# Reshaping a minibinder against a bacterial PIG-L family deacetylase

The binder covers a long stretch of its target, a bacterial PIG-L family deacetylase. In the middle lies a target strand whose backbone pairs with the binder's first strand. A nearby target helix offers both hydrophobic and charged side chains to the binder's first helix, while a further patch of helices and strands receives the binder's long C-terminal loop.

Target sequence: MKREIDPATVFFPSAQDLHQDHQTVHIEGLRAFKTVTVLGYELPWNNLSFDYRHFCVLTREHVQTKIAALRCYQSQQHRPYTQEDFIWSWARTRGGQIMVEYAEAFDVLRWVR

Starting binder, 80 residues: GSDTVVFVELKYKDEKGKEKTVIIALKFSKGESREKVRKEFDKPKKFNSDDAEDYYKEQKKKLKDKGFLLLLPLSLLKSN

A model of the two together, with the target as the first chain:
């Protein structure tokens, strides 16, 4: 049975993503989802700057989940952002900003409780 | 990847009144027109509630086939 449910939270690329298609999605998403929480995610290879507004503290096991997913992607190993050490370093760097071991960060475009 | 991915978190209550979470991935091809993006965002969000775990696996598979599992916010893995 299919169900229609209003969103609670929406994630799309941040306002500062340099990719034109990401910018279009950002603008249209912000217009479409006016009444719910909207977060912008970081893509370090597309962002020269980013507003780190919301940090999610992660365990080592959370980061290992992303590593496991990456291992299914053998054809993209040559790019820095698809290497395991990049994923660990990314999570570590965001953790360092708030003095924990690992984190991920989002911009907050709207927060509705 | 060339595709842009939007993650939508939906919350519903199961038959016991317990809150559950389903994640929907919206994918847009390279060069997708603004009008088509807008139309997709305006559609009602639907999922098959008969087996939410199978639905989640299907969404994960779609992301894997497009190379966007790296985009999945890890915070979504914390919610059940």
């Amino acid at each position: 049975m299919k169900r229609e449910i209003d969103p609670a939270t929406v994630f799309f690329p941040s306002a500062q993503d340099l990719h034109q298609d990401h910018q279009t999605v950002h603008i249209e998403g912000l217009r479409a989802f006016k009444t719910v929480t909207v977060l912008g995610y970081e893509l370090p290879w597309n962002n020269l700057s980013f507003d780190y507004r919301h940090f999610c503290v992660l365990t080592r096991e959370h980061v290992q989940t992303k590593i496991a997913a990456l291992r299914c992607y053998q054809s993209q190993q040559h790019r820095p952002y698809t290497q395991e050490d990049f994923i660990w370093s990314w999570a570590r760097t965001r953790g360092g900003q708030i003095m924990v071991e690992y984190a991920e960060a989002f911009d907050v475009l709207r927060w509705v409780r | 990847g060339s595709d842009t991915v939007v993650f939508v978190e939906l919350k519903y209550k199961d038959e016991k009144g317990k809150e559950k979470t389903v994640i929907i991935a919206l994918k847009f091809s390279k060069g997708e027109s603004r009008e088509k993006v807008r139309k997709e965002f305006d559609k009602p969000k639907k999922f098959n509630s008969d087996d939410a775990e199978d639905y989640y696996k299907e969404q994960k598979k779609k992301l894997k086939d497009k190379g966007f599992l790296l985009l999945l916010p890890l915070s979504l893995l914390k919610s059940n």

All structures and binding changes here come from a predictive model's assessment of each variant, and none is measured. Each trial applies one or more swaps to the template, the best design so far, and swaps carry forward only when the variant outranks it.

## Trial 1: V6L+R38N+P73T

V6L+R38N+P73T is predicted to be severely damaging. In the template, binder Val6 in the first strand rests on target Phe12, binder Arg38 in the first helix forms a salt bridge with target Glu28, and binder Pro73 in the long loop meets target Phe11 and Phe106. The variant cannot be placed reliably, so there are no new contacts to show which swap is responsible.

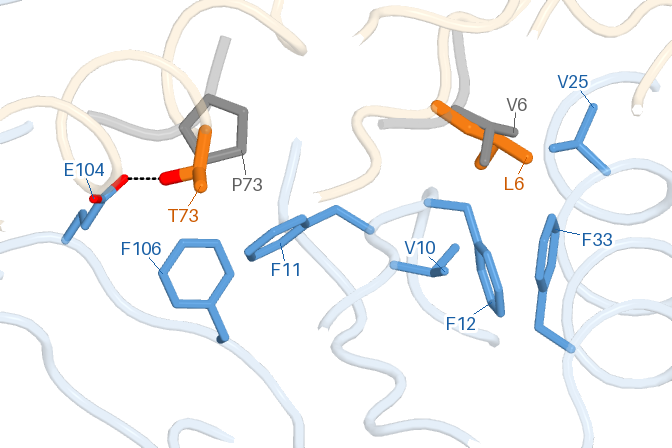
V6L and P73T near target Phe11, Phe12 and Phe106, with old side chains in gray, new ones in orange and target residues in blue. The close-ups each come from a single predicted structure, whose polar contacts are dashed; the text follows the consensus of the predictions, so the two can differ.

## Trial 2: F68L+L70H+L72W

With F68L+L70H+L72W in the long loop, predicted affinity is higher, and the variant becomes the template. Binder Leu70 lies against target Leu70, Tyr81, Thr82 and Ile87. Histidine keeps Tyr81 and Thr82 but exchanges the aliphatic partners for target Trp45, a setting that may suit a polar ring. Binder positions 70 and 72 retain their backbone hydrogen bonds to target Lys66, and position 68 has no lasting contact before or after. This trial alone cannot divide the credit.

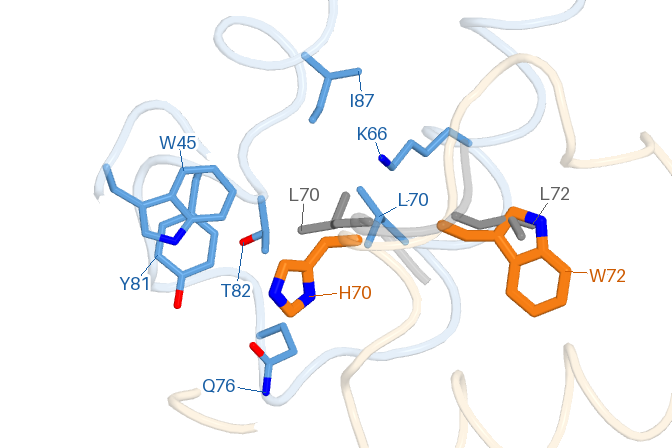
L70H and L72W with target Trp45, Lys66, Tyr81 and Thr82.

## Trial 3: F41R+S49T+S75V

F41R+S49T+S75V makes the design far less likely to bind, by the model. Binder Phe41, in the first helix, covers target Val25, Glu28, Gly29, Ala32 and Phe33. Arginine forms a salt bridge with Glu28, but abandons much of this mostly nonpolar patch and approaches the like charge of target Arg31. In the binder's loops, Val75 loses serine's side-chain hydrogen bond to target Glu104, while Thr49 gains contacts with target Arg3 and Ile5. Either loss could contribute.

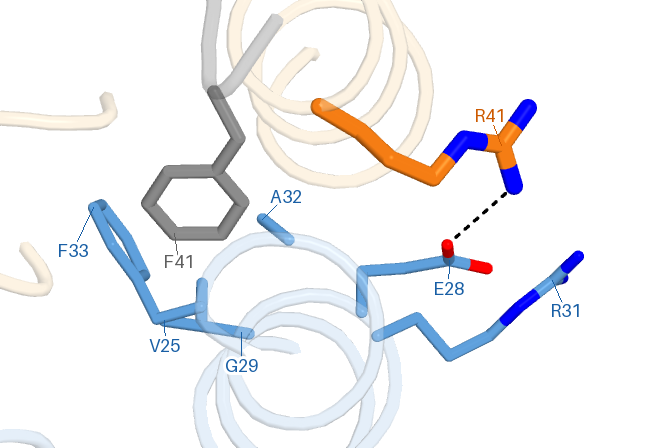
F41R with target Val25, Glu28, Arg31 and Ala32.

## Trial 4: K45L

K45L is predicted to improve binding and joins the template. This binder loop position only grazes target Arg3, Glu4 and Ile5, and leucine adds a faint contact with target Pro7. A nonpolar side chain may sit more comfortably near Ile5 and Pro7, although such light contacts explain little. Elsewhere, binder Lys64 gains a backbone hydrogen bond to target Tyr73.

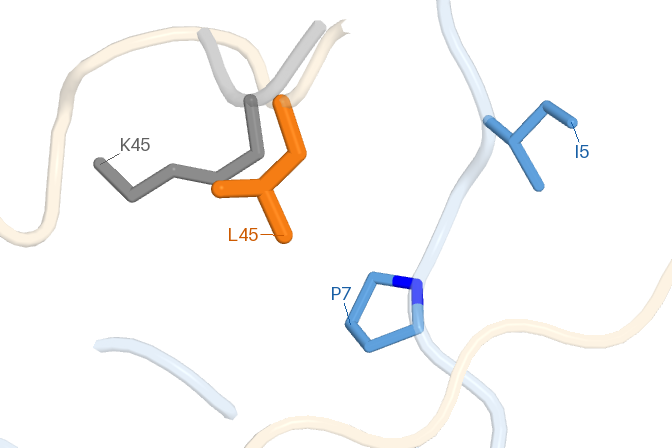
K45L beside target Ile5 and Pro7.

## Trial 5: H70F

The modelled interface deteriorates with H70F. Phenylalanine preserves the loop's contact with target Trp45 and its backbone bond to target Lys66, but leaves target Tyr81 and Thr82 for target Leu70. Aromatic character alone seems insufficient: the smaller, polar histidine may fit better beside those two hydroxyl-bearing residues.

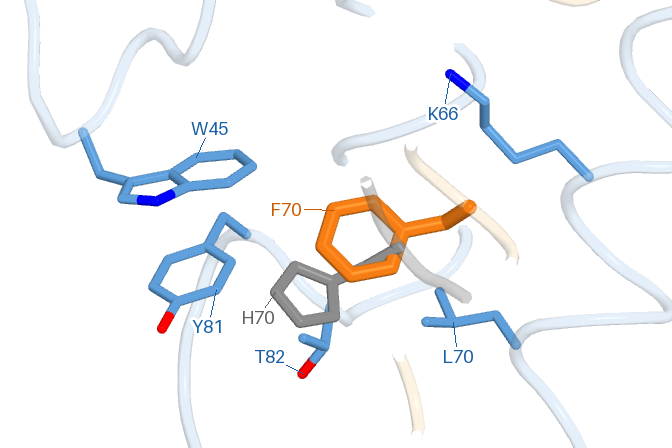
H70F among target Trp45, Leu70, Tyr81 and Thr82.

## Trial 6: F7L

F7L is predicted to impair binding. Binder Phe7 pairs its backbone with target Phe11 and sets its ring against both Phe11 and target Tyr41. Leucine maintains the strand pairing and the Phe11 contact but no longer reaches Tyr41, which suggests that spanning both aromatic residues takes a larger side chain.

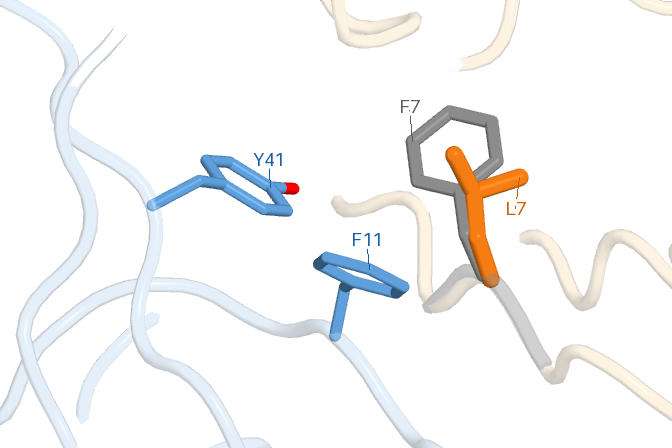
F7L with target Phe11 and Tyr41.

## Trial 7: G1A+F28R+L71I

G1A+F28R+L71I is predicted to be tolerated, without a gain, so the template stays. In the binder's second strand, Arg28 touches target Val25 as phenylalanine does, presumably through its hydrocarbon stem. Binder Ile71 keeps target Leu43 and adds Tyr41, while the binder's N-terminal residue gives up only glancing contacts. The main partners survive, consistent with the neutral result.

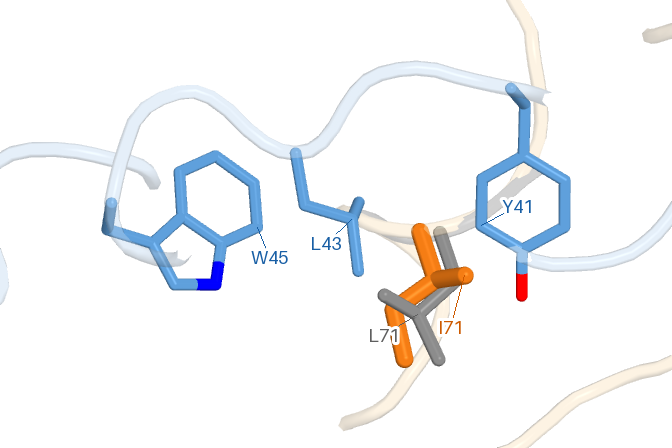
L71I near target Tyr41, Leu43 and Trp45.

## Trial 8: F7Y+L68K+L71M

Predicted affinity is lower for F7Y+L68K+L71M. Binder Tyr7 retains the contacts with target Phe11 and Tyr41, so the visible losses lie around the long loop. Binder positions 64 and 68 lose backbone hydrogen bonds to target Tyr73, and binder Met71 only brushes target Leu43, against which leucine packs. A loosened loop is plausible, though a cost from the added hydroxyl cannot be excluded.

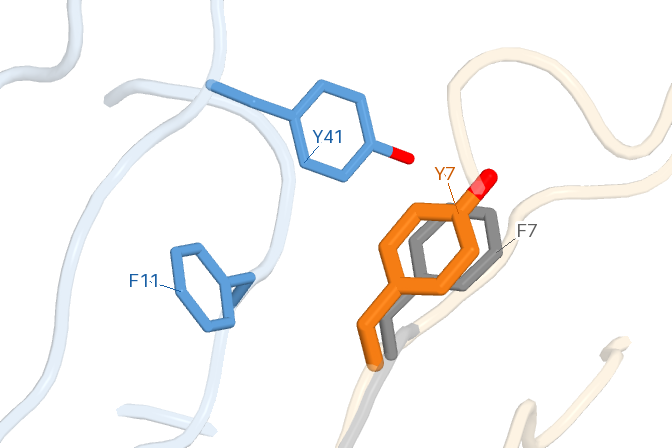
F7Y beside target Phe11 and Tyr41.

## Trial 9: G31V+F47L+K78R

G31V+F47L+K78R, all in binder loops, is predicted to be damaging. Val31 replaces glycine's backbone hydrogen bond to target Asp21 with packing against Asp21 and Thr24. Binder Leu47 still touches target Ile5, but its backbone pairing moves there from target Arg3. Binder position 78 remains peripheral. The cost may come from losing glycine's conformational freedom or from the shifted pairing.

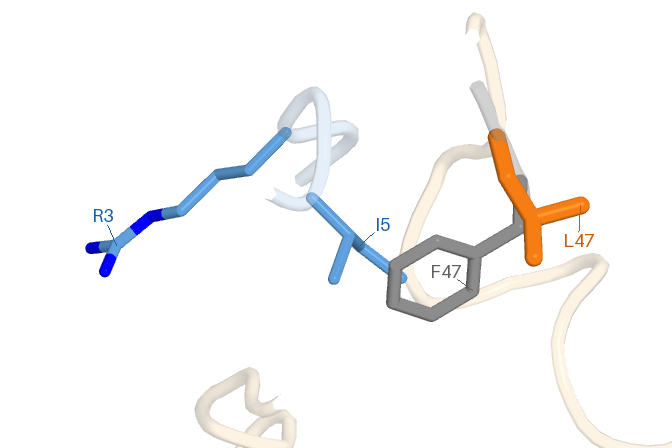
F47L with target Arg3 and Ile5.

## Trial 10: R38K

R38K leaves predicted affinity essentially unchanged and is not kept. Lysine gives up this helix position's salt bridge with target Glu28, but also escapes the nearby positive charge of target Arg31. The lost attraction and the relieved repulsion may roughly cancel.

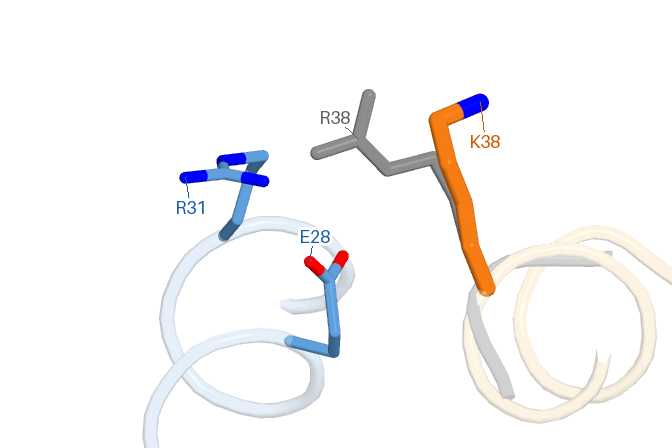
R38K near target Glu28 and Arg31.

## Trial 11: L74H

By the model, L74H is about as likely to bind as the template, which stays. Binder Leu74, in the long loop, sits among target Leu58, Val63, Lys66 and Glu104. Histidine loses Val63, reaches target Trp90 and adds a side-chain hydrogen bond to Glu104. That bond may just repay the cost of taking a polar group out of water.

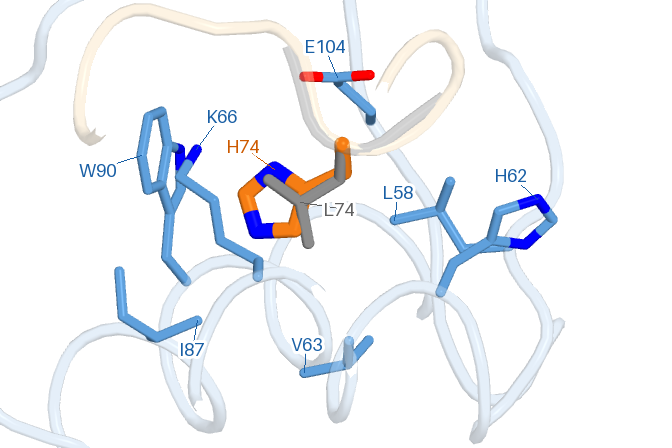
L74H among target Leu58, Val63, Trp90 and Glu104.

## Trial 12: R34L+F41D+D50Q

With R34L+F41D+D50Q, the modelled interface deteriorates sharply. In the binder's first helix, Leu34 still touches target Glu28 but cannot form arginine's salt bridge, and Asp41 loses the whole patch that phenylalanine covers. Binder position 50 sheds only a faint contact with target Met1. As in trial 3, a charge at position 41 accompanies a large loss, suggesting a need for nonpolar character, though neither trial isolates it.

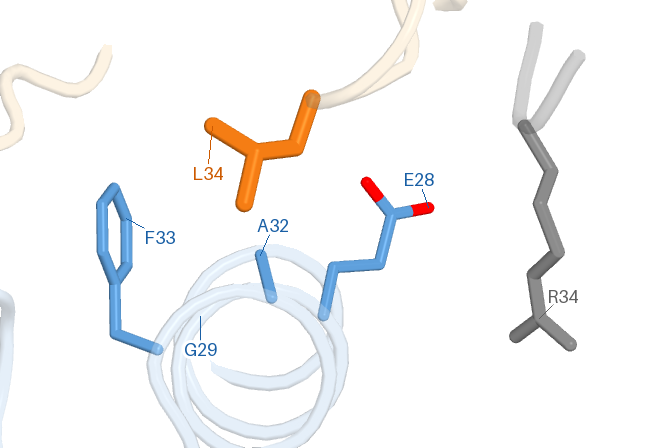
R34L near target Glu28 and Ala32, with the old binder laid onto the new pose.

## Trial 13: H70L

H70L, which restores the starting residue, is predicted to impair binding. Leucine turns to target Leu70 and Ile87, giving up target Trp45, Tyr81 and Thr82 as well as the backbone bond to Lys66. Histidine now outranks two hydrophobic replacements in single swaps, supporting a contribution from L70H in trial 2.

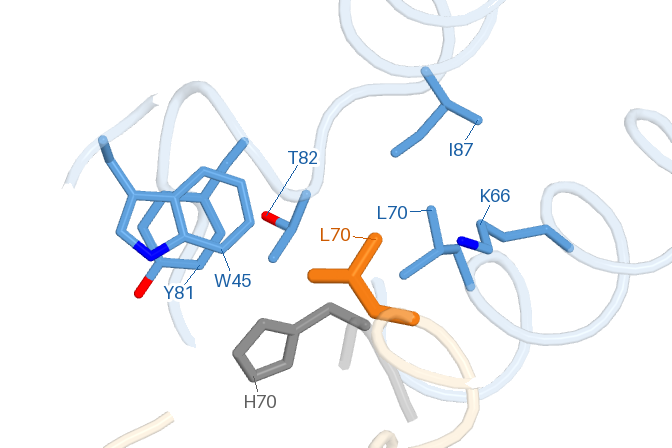
H70L with target Trp45, Leu70, Tyr81 and Ile87.

## Trial 14: L45S+F47L+N48F

L45S+F47L+N48F is less likely to bind, by the model. In this binder loop, Phe48 gains packing against target Lys2, Arg3 and Glu4. However, binder Leu47 loses its side-chain contact with target Ile5 and again shifts its backbone pairing, while Ser45 removes the leucine favored in trial 4. New contact with charged residues apparently fails to offset reduced hydrophobic cover around Ile5.

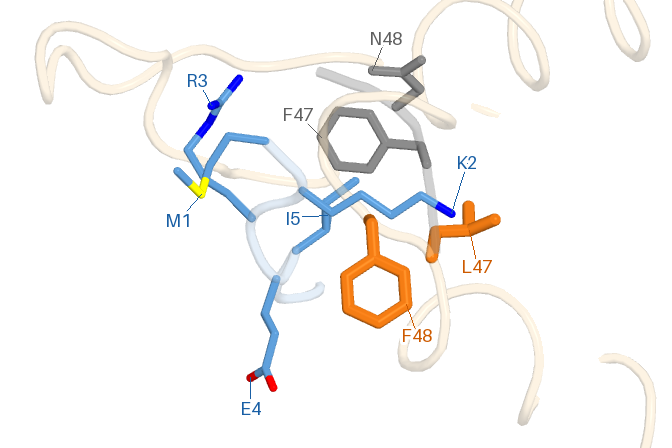
F47L and N48F along target Lys2, Arg3, Glu4 and Ile5.

## Trial 15: T4L

T4L lowers predicted affinity. At this first-strand position, both side chains touch target Pro13, His22 and Val25, and the variant even gains contacts elsewhere, so the contacts do not explain the result. The site may simply prefer a small, polar residue.

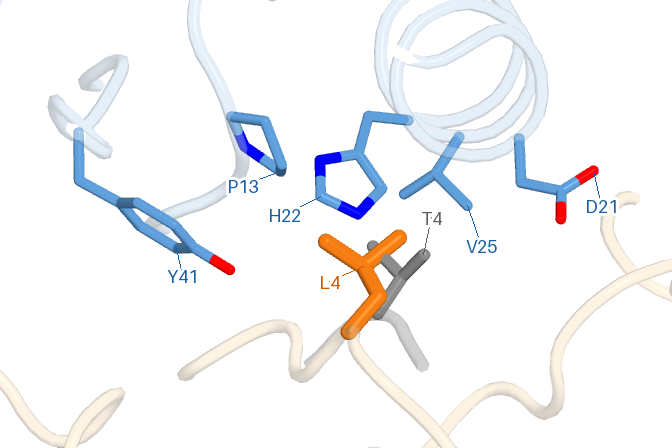
T4L with target Pro13, His22 and Val25.

## Trial 16: F28L+N48S+L69T

F28L+N48S+L69T is predicted to be damaging. Binder Leu69 lies against target Ala69 and Tyr73 and bonds to Tyr73 through its backbone, whereas threonine only skims target Glu61. Binder Leu28 keeps target Val25, and position 48 stays marginal. The binder also shifts, and its first strand loses packing against target Pro7, Val10 and Phe12. Releasing a loop anchor may therefore disturb distant contacts.

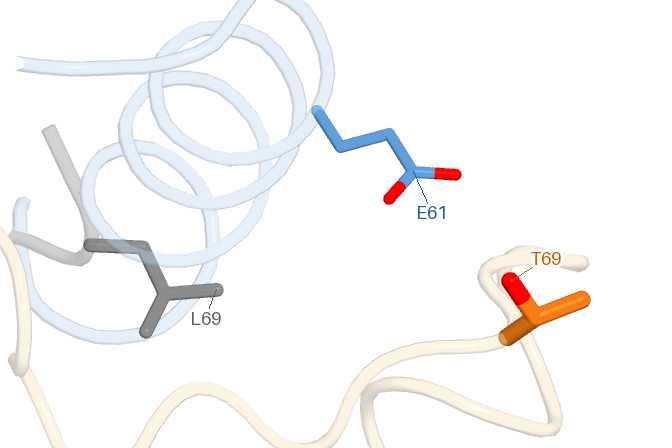
L69T and target Glu61, with the old binder superimposed on the new pose.

## Trial 17: V37T+L68R+L77F

The modelled interface deteriorates with V37T+L68R+L77F. Binder Thr37, in the first helix, adds target Thr24, and binder Phe77, in the long loop, adds target Ala69. Against these gains, binder Arg68 loses the backbone bond to target Tyr73, and binder Lys64 leaves target Cys72. The resemblance to trial 8 suggests that a positive charge at position 68 unsettles this region, although other swaps accompany it both times.

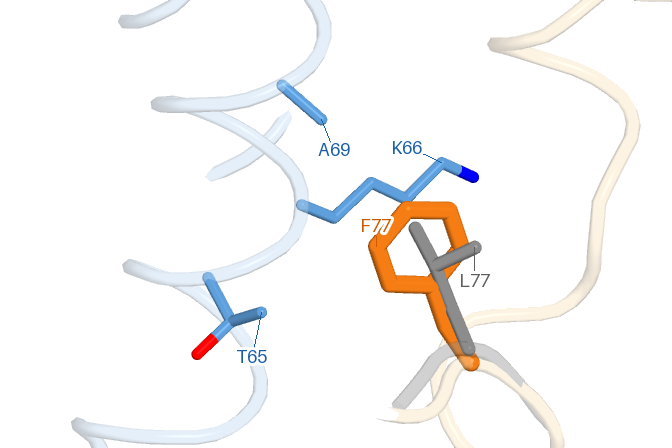
L77F beside target Thr65, Lys66 and Ala69.

## Trial 18: L10F+F41M+L74I

L10F+F41M+L74I is predicted to be advantageous and becomes the template. Binder Phe10 extends this strand position's reach from target Pro7 to Ile5 and Asp6. Binder Met41 gives up target Ala32 and Phe33 but still covers Val25, Glu28 and Gly29, and binder Ile74 exchanges target Val63 for His62. Each swap changes shape while remaining hydrophobic, which may refine the fit, but none can be credited separately.

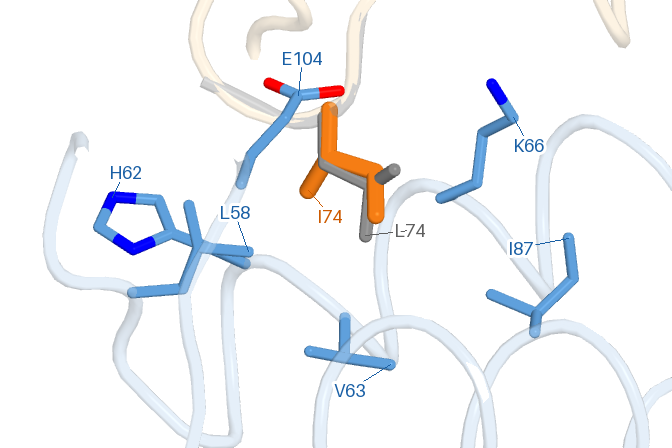
L74I among target Leu58, His62, Val63, Lys66 and Glu104.

## Trial 19: E9V+N48L+L77I

Predicted affinity is much lower with E9V+N48L+L77I. Binder Val9 preserves strand pairing with target Ala8 and Thr9 and adds Phe11, while binder Leu48 merely grazes target Arg3. In the long loop, Ile77 loses leucine's packing against target Lys66, and binder positions 63, 64 and 68 all lose backbone bonds to target Tyr73. These losses offer a likely explanation, though the responsible swap is uncertain.

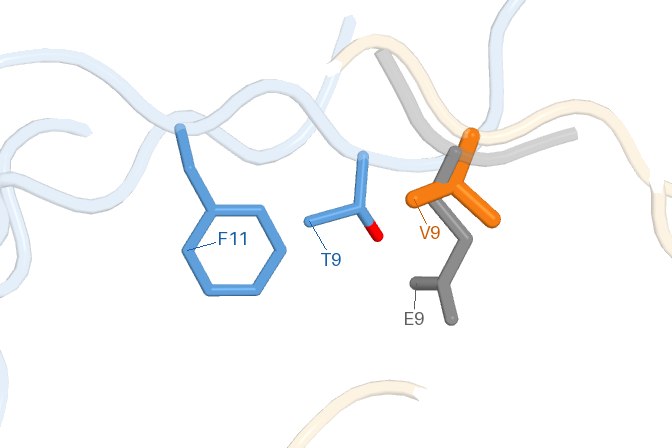
E9V with target Thr9 and Phe11.

## The final design: L10F+F41M+K45L+F68L+L70H+L72W+L74I

The best design is the template from trial 18, which also carries the swaps from trials 2 and 4. By the model, it is far more likely to bind than the starting design, and its interface is predicted with confidence.

Final sequence: GSDTVVFVEFKYKDEKGKEKTVIIALKFSKGESREKVRKEMDKPLKFNSDDAEDYYKEQKKKLKDKGLLHLWPISLLKSN

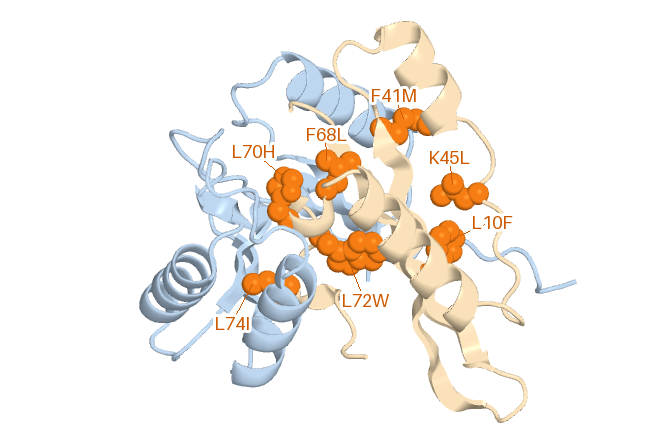
The final complex, with the target in pale blue, the binder in pale orange and side chains that differ from the start as orange spheres.

## What this target wants from a binder

The predictions favor a binder strand paired with target Ala8, Thr9 and Phe11. On it, Phe7 spans target Phe11 and Tyr41, and the small, polar Thr4 hydrogen bonds to target His22 in the final model. Leucine is disfavored at both positions. Hydrophobic binder residues Phe10 and Phe47 cover target Ile5, and leucine is preferred to lysine at binder position 45, where it ends up against target Phe33.

Along the first helix, the favored designs place phenylalanine or methionine at position 41, over target Val25 and Gly29, and retain binder Arg34 opposite target Glu28. The salt bridge from binder Arg38 appears dispensable.

In the long loop, the predictions favor histidine at position 70, beside target Trp45 and Tyr81, over leucine or phenylalanine. The best design also keeps binder Leu69 and Leu77 for packing, Ser75 for its hydrogen bond to target Glu104, and backbone bonds to target Lys66 and Tyr73. Binder position 74 is more permissive, accepting leucine, isoleucine or histidine. Combined swaps suggest, less firmly, avoiding a charge at binder position 41, a positive charge at 68, leucine at 47, and changes that pull the binder's backbone away from target Tyr73.